Student: The target is a thioredoxin-like fold domain-containing protein from Archaea.

Target sequence: MKISVEVFVSQPSCSGGRMLKKRIKKIEEKYGDKIEIETHEGTDEKTKEYGIDVSPAIVIDKDIRILGLAPSMETLENALKEAGL

Starting minibinder sequence: SRLARQAARYARRALRLLTAAVRVGGNVPRAVELFKRLDRVDQERARGVDPRLVAEARRVADDLRQLLRELRAA

Co-folded model of the target and the binder:
Amino acid sequence: MKISVEVFVSQPSCSGGRMLKKRIKKIEEKYGDKIEIETHEGTDEKTKEYGIDVSPAIVIDKDIRILGLAPSMETLENALKEAGL
Amino acid sequence: SRLARQAARYARRALRLLTAAVRVGGNVPRAVELFKRLDRVDQERARGVDPRLVAEARRVADDLRQLLRELRAA
């Protein structure tokens, strides 16, 4: 079963959003068969559903939320492990 | 190694507490500050773990527990 990774960035993206997208690309390269990535640019229905009012943001496994900055690769990997990777 | 396992447990606890705090209170400035500390702990423990890093990981988790209590009380 794949772990859901939902990425929220502004449009146009700030430096934090660009960094998050770069790190998520590396995560996809490393764990691609174990995760499912969905990127949301600009405010959309999913952004409102989660109540996200800052960017960048990431929601892992419909649960773990990191808002307002791009996590390091190490924190991303640890969040995935917490989600069951 | 024992120190690495301890730091990992505190880091996982901190991440769960951060998630709970953000769900209750949103991205308040204190939550952002504590996340940055957690992010640093994760980066440093990838390079090796000593007792000082374990203590910092524990303190981040403790500070997040306190933040969550404050947010729930508001």

All structures and binding effects here are computed predictions, not experimental measurements.

What does the binder mutation Q43A do?

Tutor: Q43, on the binder's second helix, rests against S72 in a target loop. Predicted binding is greatly reduced with alanine, which loses that contact and only grazes target E74. Glutamine's reach toward the loop may matter. The starting design remains the parent sequence, the one to which new mutations are applied.

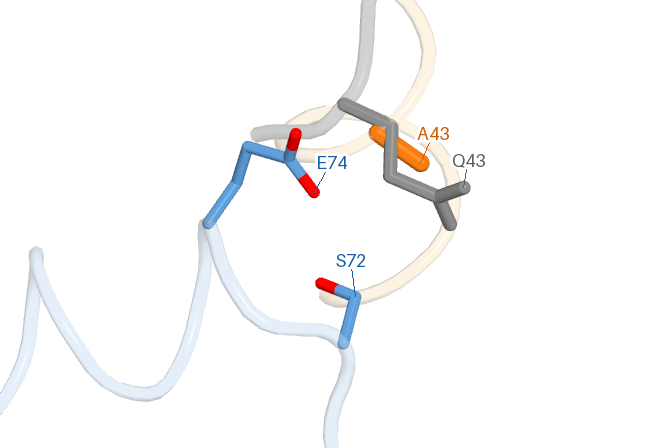
Q43A near target S72 and E74, with the old side chain gray, the new one orange and target residues blue. Throughout, dashed lines are the polar contacts of just the one model drawn; the text goes by what most predictions agree on, which may be fewer bonds.

Student: What about D39Y together with Q43H?

Tutor: Binder D39, one turn from Q43, hydrogen-bonds to target T75 and to both the backbone and side chain of S72. This pair is expected to hurt badly, and the variant has no reliable placement on the target. Tyrosine may be too bulky for the aspartate's niche, though either mutation could be responsible.

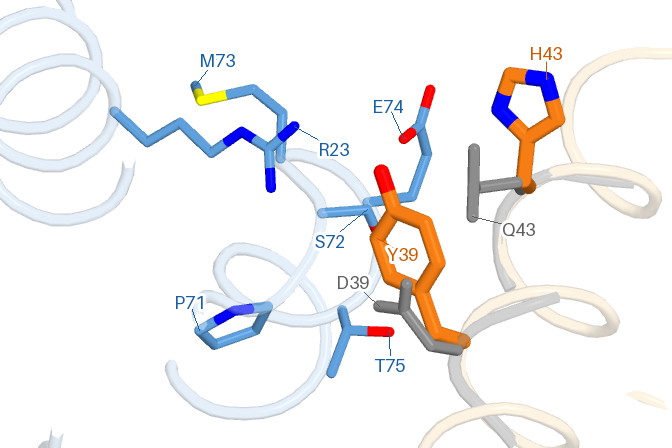
D39Y and Q43H overlaid on the parent's pose, near target P71, S72, E74 and T75.

Student: How does D42P fare?

Tutor: D42, also on the binder's second helix, lies against target E74 and T75 and hydrogen-bonds to T75 and N78. Predicted affinity decreases sharply, with no dependable bound arrangement. Proline removes the carboxylate that accepts those bonds and probably distorts the helix too.

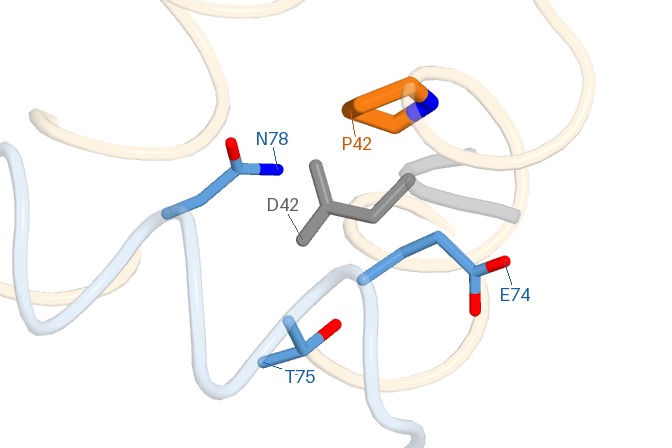
D42P placed on the parent's pose beside target E74, T75 and N78.

Student: And if R16N accompanies D39Y?

Tutor: R16, on the binder's first helix, forms a salt bridge with target E82, while D39 holds target S72 and T75. The predicted effect is strongly negative. How this variant would sit is uncertain, but it plausibly loses a polar anchor on each helix.

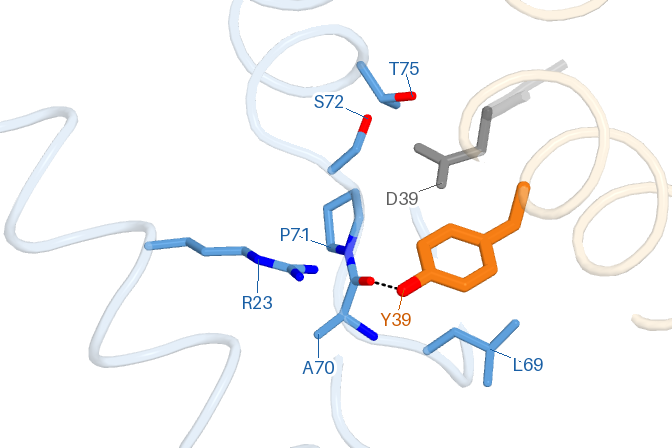
D39Y with nearby target residues, including L69, P71, S72 and T75.

Student: What happens with F35D and D39L?

Tutor: F35, a turn before the binder's hydrogen-bonding D39, touches target I66, L69, P71 and T75. The combination is predicted to diminish binding severely, and no convincing complex emerges. The chemistry looks mismatched twice over, with a charge facing a mostly hydrophobic patch and a leucine facing hydrogen-bond donors.

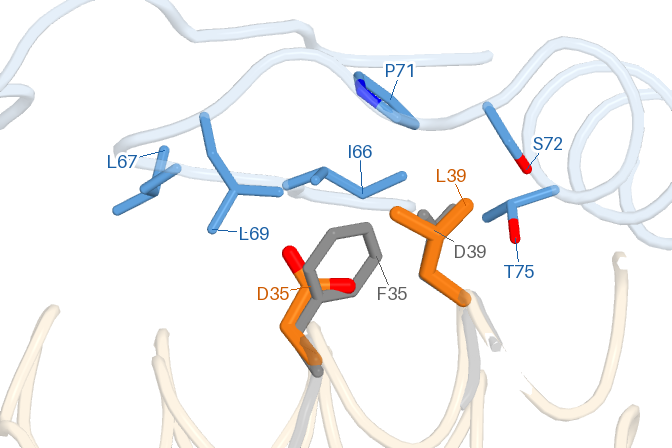
F35D and D39L superimposed on the parent's pose, near target I66, L69, S72 and T75.

Student: Suppose the mutations are V22L, D39E and Q43F?

Tutor: V22, on the binder's first helix, meets R65 and L67 in a target strand; D39 and Q43 converge on target S72. Predicted binding is much reduced. L22 keeps only the L67 contact, E39 bonds to S72 but not T75, and F43 just brushes target E74. Keeping the charge at position 39 may not be enough, although the three effects cannot be separated.

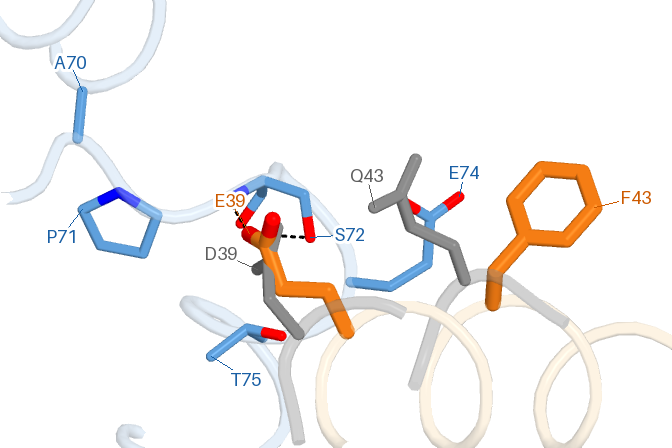
D39E and Q43F beside target P71, S72, E74 and T75.

Student: What do R12N and Q43N do together?

Tutor: Binder R12, on the first helix, only skims target E82, and Q43 leans on target S72. They are expected to hurt considerably when both become asparagine, leaving the binding geometry unresolved. A shorter residue 43 might miss S72, as alanine does, and losing R12 might weaken attraction to E82.

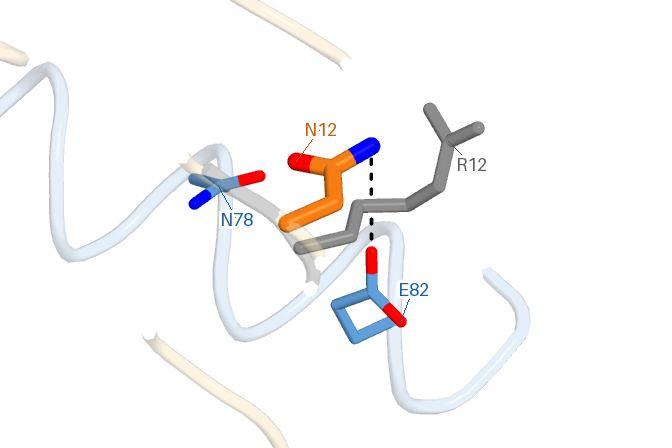
R12N near target N78 and E82.

Student: And R45T alone?

Tutor: R45, on the binder's second helix, hydrogen-bonds to target N78. Predicted binding is essentially unchanged. Threonine makes no lasting contact, so that bond seems dispensable, perhaps because binder D42 also engages N78. The mutation is not carried forward.

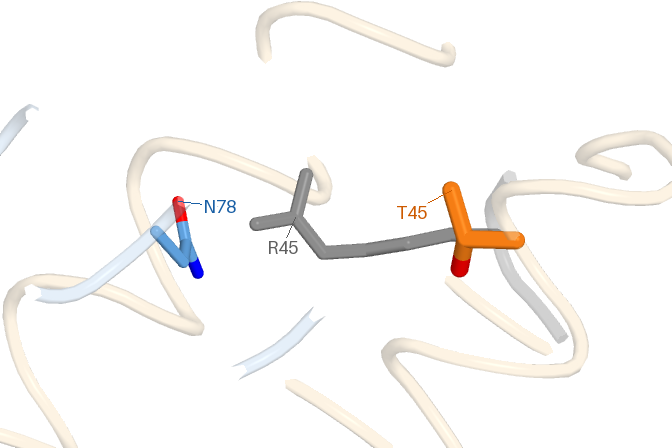
R45T beside target N78.

Student: What is the prediction for L15A?

Tutor: L15, on the binder's first helix, nestles against target I64 and A79. Predicted affinity decreases steeply, and the variant cannot be placed with confidence. Alanine is probably too small to fill this hydrophobic space between a target strand and helix.

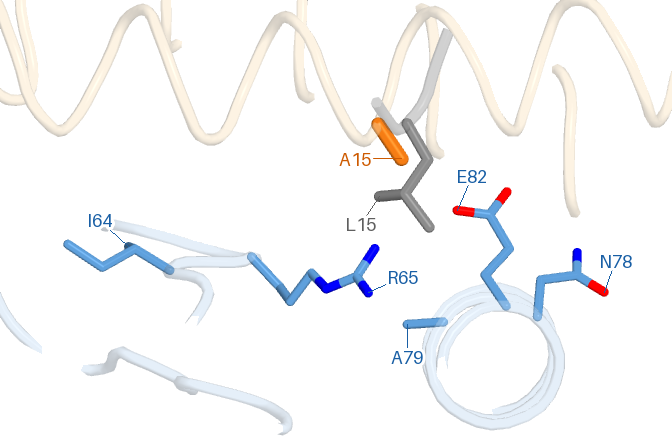
L15A among target I64, R65, N78, A79 and E82.

Student: How about D39P?

Tutor: That replaces the binder aspartate bonded to target S72 and T75. The predicted effect is negative and large, with no trustworthy pose. Proline cannot reproduce those bonds and may bend the helix, so lost contacts and altered shape could both contribute.

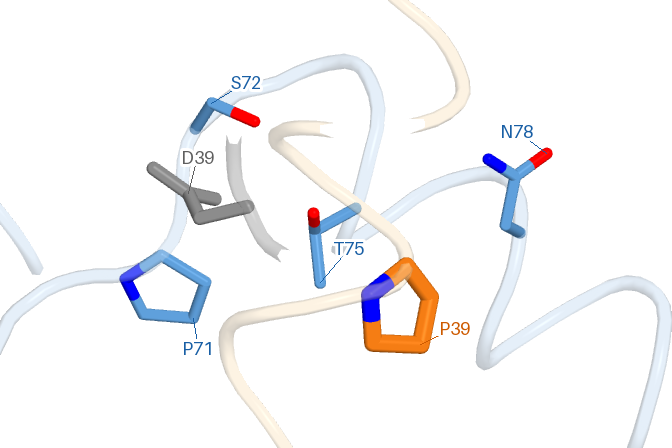
D39P laid over the parent's pose, near target P71, S72, T75 and N78.

Student: What does R16E do?

Tutor: Binder R16 lies along target E82 and pairs with its charge. Reversing the charge is predicted to diminish binding greatly. E16 now sits close to another acid, and binder R23 loses its hydrogen bond to the backbone of target D63. Repulsion in place of attraction is the likely cause.

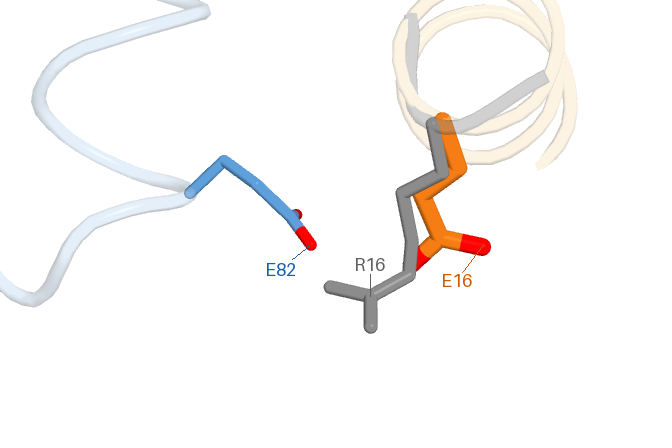
R16E next to target E82.

Student: What about R16K, N27Y and R45T in one variant?

Tutor: R16 pairs with target E82, and R45 bonds to target N78. N27, in the binder's loop, touches target V54 and L67 and hydrogen-bonds to the L67 backbone. Predicted binding is sharply reduced. K16 keeps the salt bridge, Y27 touches L67 without the bond, T45 has no stable partner, and binder R23 again loses its D63 backbone bond. Since R45T alone is neutral, suspicion falls on the other two mutations.

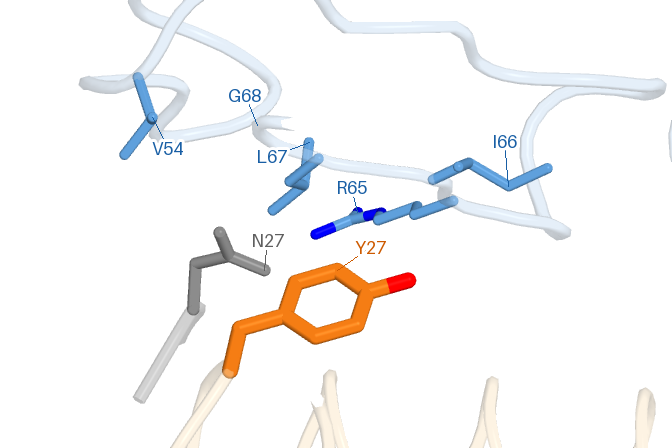
N27Y near target V54, R65, I66, L67 and G68.

Student: And V22L, R23S and F35I?

Tutor: V22 meets target R65 and L67, and F35 covers the patch around target I66 and L69. Binder R23, on the first helix, bonds to the backbones of target K62 and D63 and forms a salt bridge with D63, but lies near the positive R65. Predicted affinity increases greatly, and this variant becomes the parent sequence.

L22 retains valine's partners, S23 has no steady contact, and I35 touches target I66, L67 and L69. Binder V32 now reaches target G68 and D39 adds target L69 and P71, while N27 lets go of L67. Less repulsion and a smaller residue 35 may let the binder settle differently, but no single mutation can be credited.

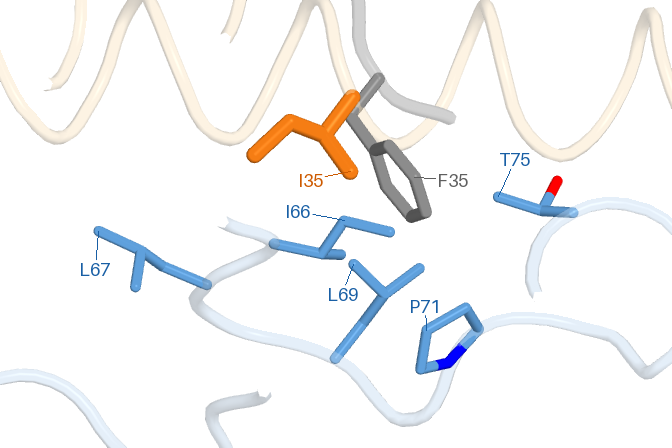
F35I among target I66, L67, L69, P71 and T75.

Student: What does I35G do to that parent sequence?

Tutor: It removes the side chain lying against target I66, L67 and L69. The mutation is expected to help, and it is carried forward. G35 hardly reaches L69, but the binder's first helix gains contacts: L15 meets target I66, and T19 trades target D63 for I64 and a hydrogen bond to the R65 backbone. Although glycine usually destabilizes helices, removing bulk here may let the first helix fit the target strand better.

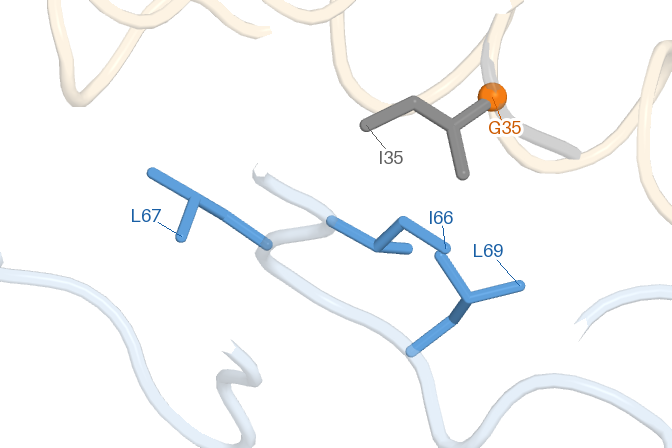
I35G beside target I66, L67 and L69.

Student: How do T19E and Q43R fare?

Tutor: Binder T19 now touches target I64 and bonds to the R65 backbone, while Q43 still meets target S72. The predicted effect is heavily negative, and no clear docking arrangement appears. Glutamate may fit poorly against the strand near the acidic target D63, and arginine may not reproduce glutamine's fit at the loop.

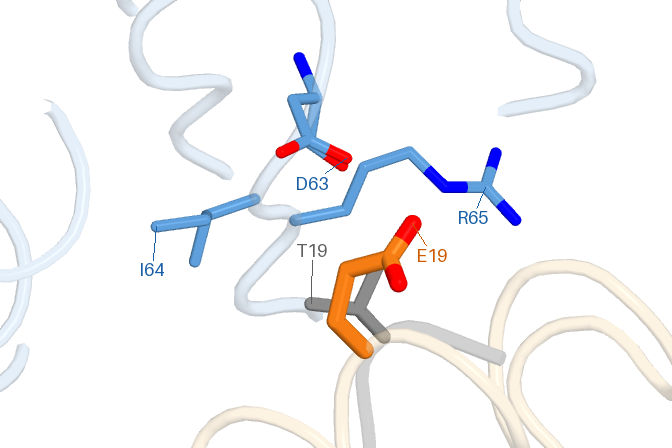
T19E near target D63, I64 and R65.

Student: What about T19D with N27M?

Tutor: T19 has those same strand contacts, whereas binder N27 no longer has a steady partner. Predicted affinity decreases markedly, without a credible pose. Both variants with an acid at position 19 suggest that threonine's small, neutral side chain suits the strand, though neither isolates that mutation.

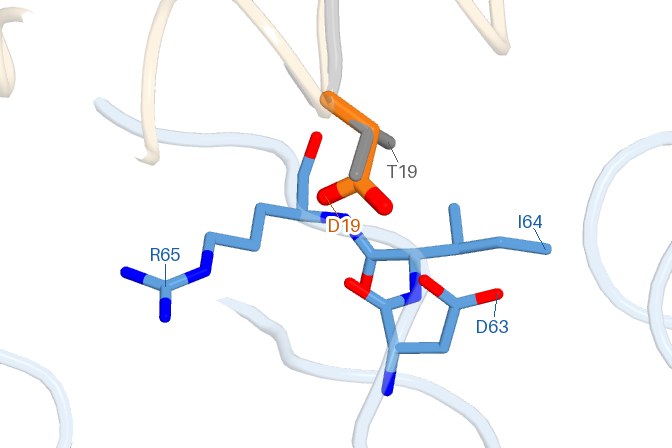
T19D overlaid on the parent's pose, beside target D63, I64 and R65.

Student: And N27V with V32S?

Tutor: N27 is largely free of the target, and V32, on the binder's second helix, sits against target G68. This pair is predicted to diminish binding substantially, and its placement is uncertain. Serine may give up a snug nonpolar fit, or valine may strain the binder's loop; the contacts cannot settle which.

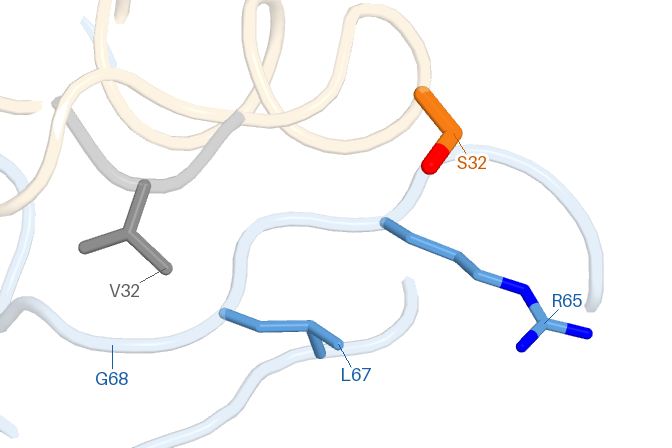
V32S set on the parent's pose, near target R65, L67 and G68.

Student: What happens with L22N and A31R?

Tutor: L22 lies across target R65, I66 and L67, while A31, on the binder's second helix, has no regular contact. Predicted binding is improved, and both mutations join the parent sequence. N22 hydrogen-bonds to the R65 backbone while still touching L67, and R31 forms a salt bridge with D53 in a target loop. Binder T19 also gains contact with R65. Either new polar interaction, or both, could explain the gain.

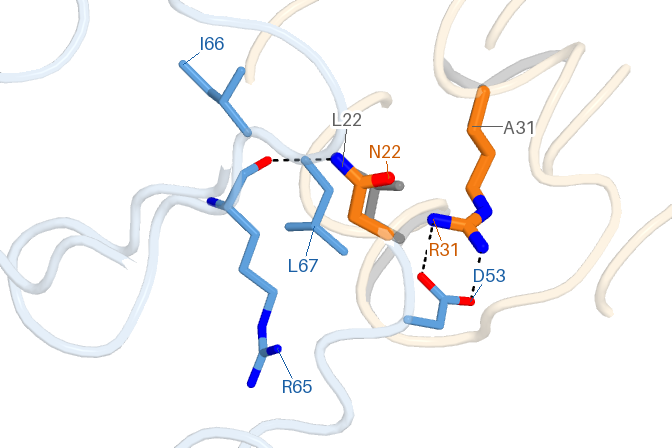
L22N and A31R with target D53, R65, I66 and L67.

Student: Which design is best overall?

Tutor: That last variant, whose predicted binding is far better than the starting design's and whose interface is modelled with confidence. It differs from the start by V22N, R23S, A31R and F35G.

Final sequence: SRLARQAARYARRALRLLTAANSVGGNVPRRVELGKRLDRVDQERARGVDPRLVAEARRVADDLRQLLRELRAA

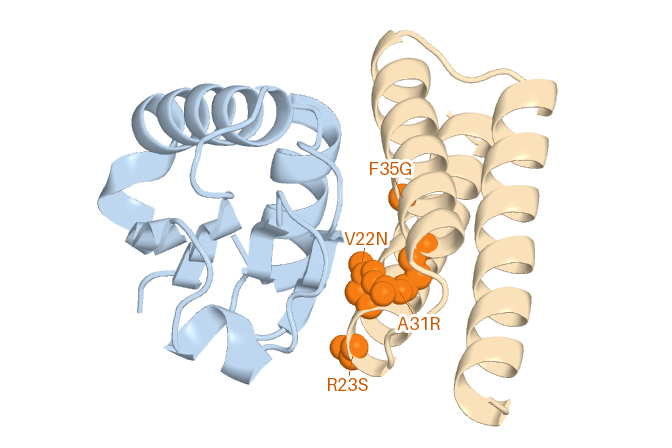
The whole final complex, with the target pale blue, the binder pale orange and side chains that differ from the start as orange spheres.

Student: So what does this target want from a binder?

Tutor: On the binder's first helix, the predictions favor a sizeable hydrophobic residue at 15 against target I64, I66 and A79, and arginine at 16 opposite target E82. Compact, neutral polar residues suit the target strand: in the final model, binder T19 and N22 bond to the backbone of target R65, and S23 also bonds to that residue.

On the second helix, they favor aspartates at 39 and 42 for hydrogen bonds to target S72, T75 and N78, glutamine at 43 beside S72, and minimal bulk at 35. Binder V28 and V32 cover target V54, V32 also meets G68, K36 rests on target L69, and R31 pairs with target D53. Support for the choices at 19, 22, 23, 31 and 32 comes only from combined mutations, and for 28 and 36 only from modelled contacts.

The predictions argue against an acid at 16 and probably at 19, alanine at 15 or 43, and proline at 39 or 42. They also favor leaving D39 in place, since every variant that replaces it is expected to bind far more weakly.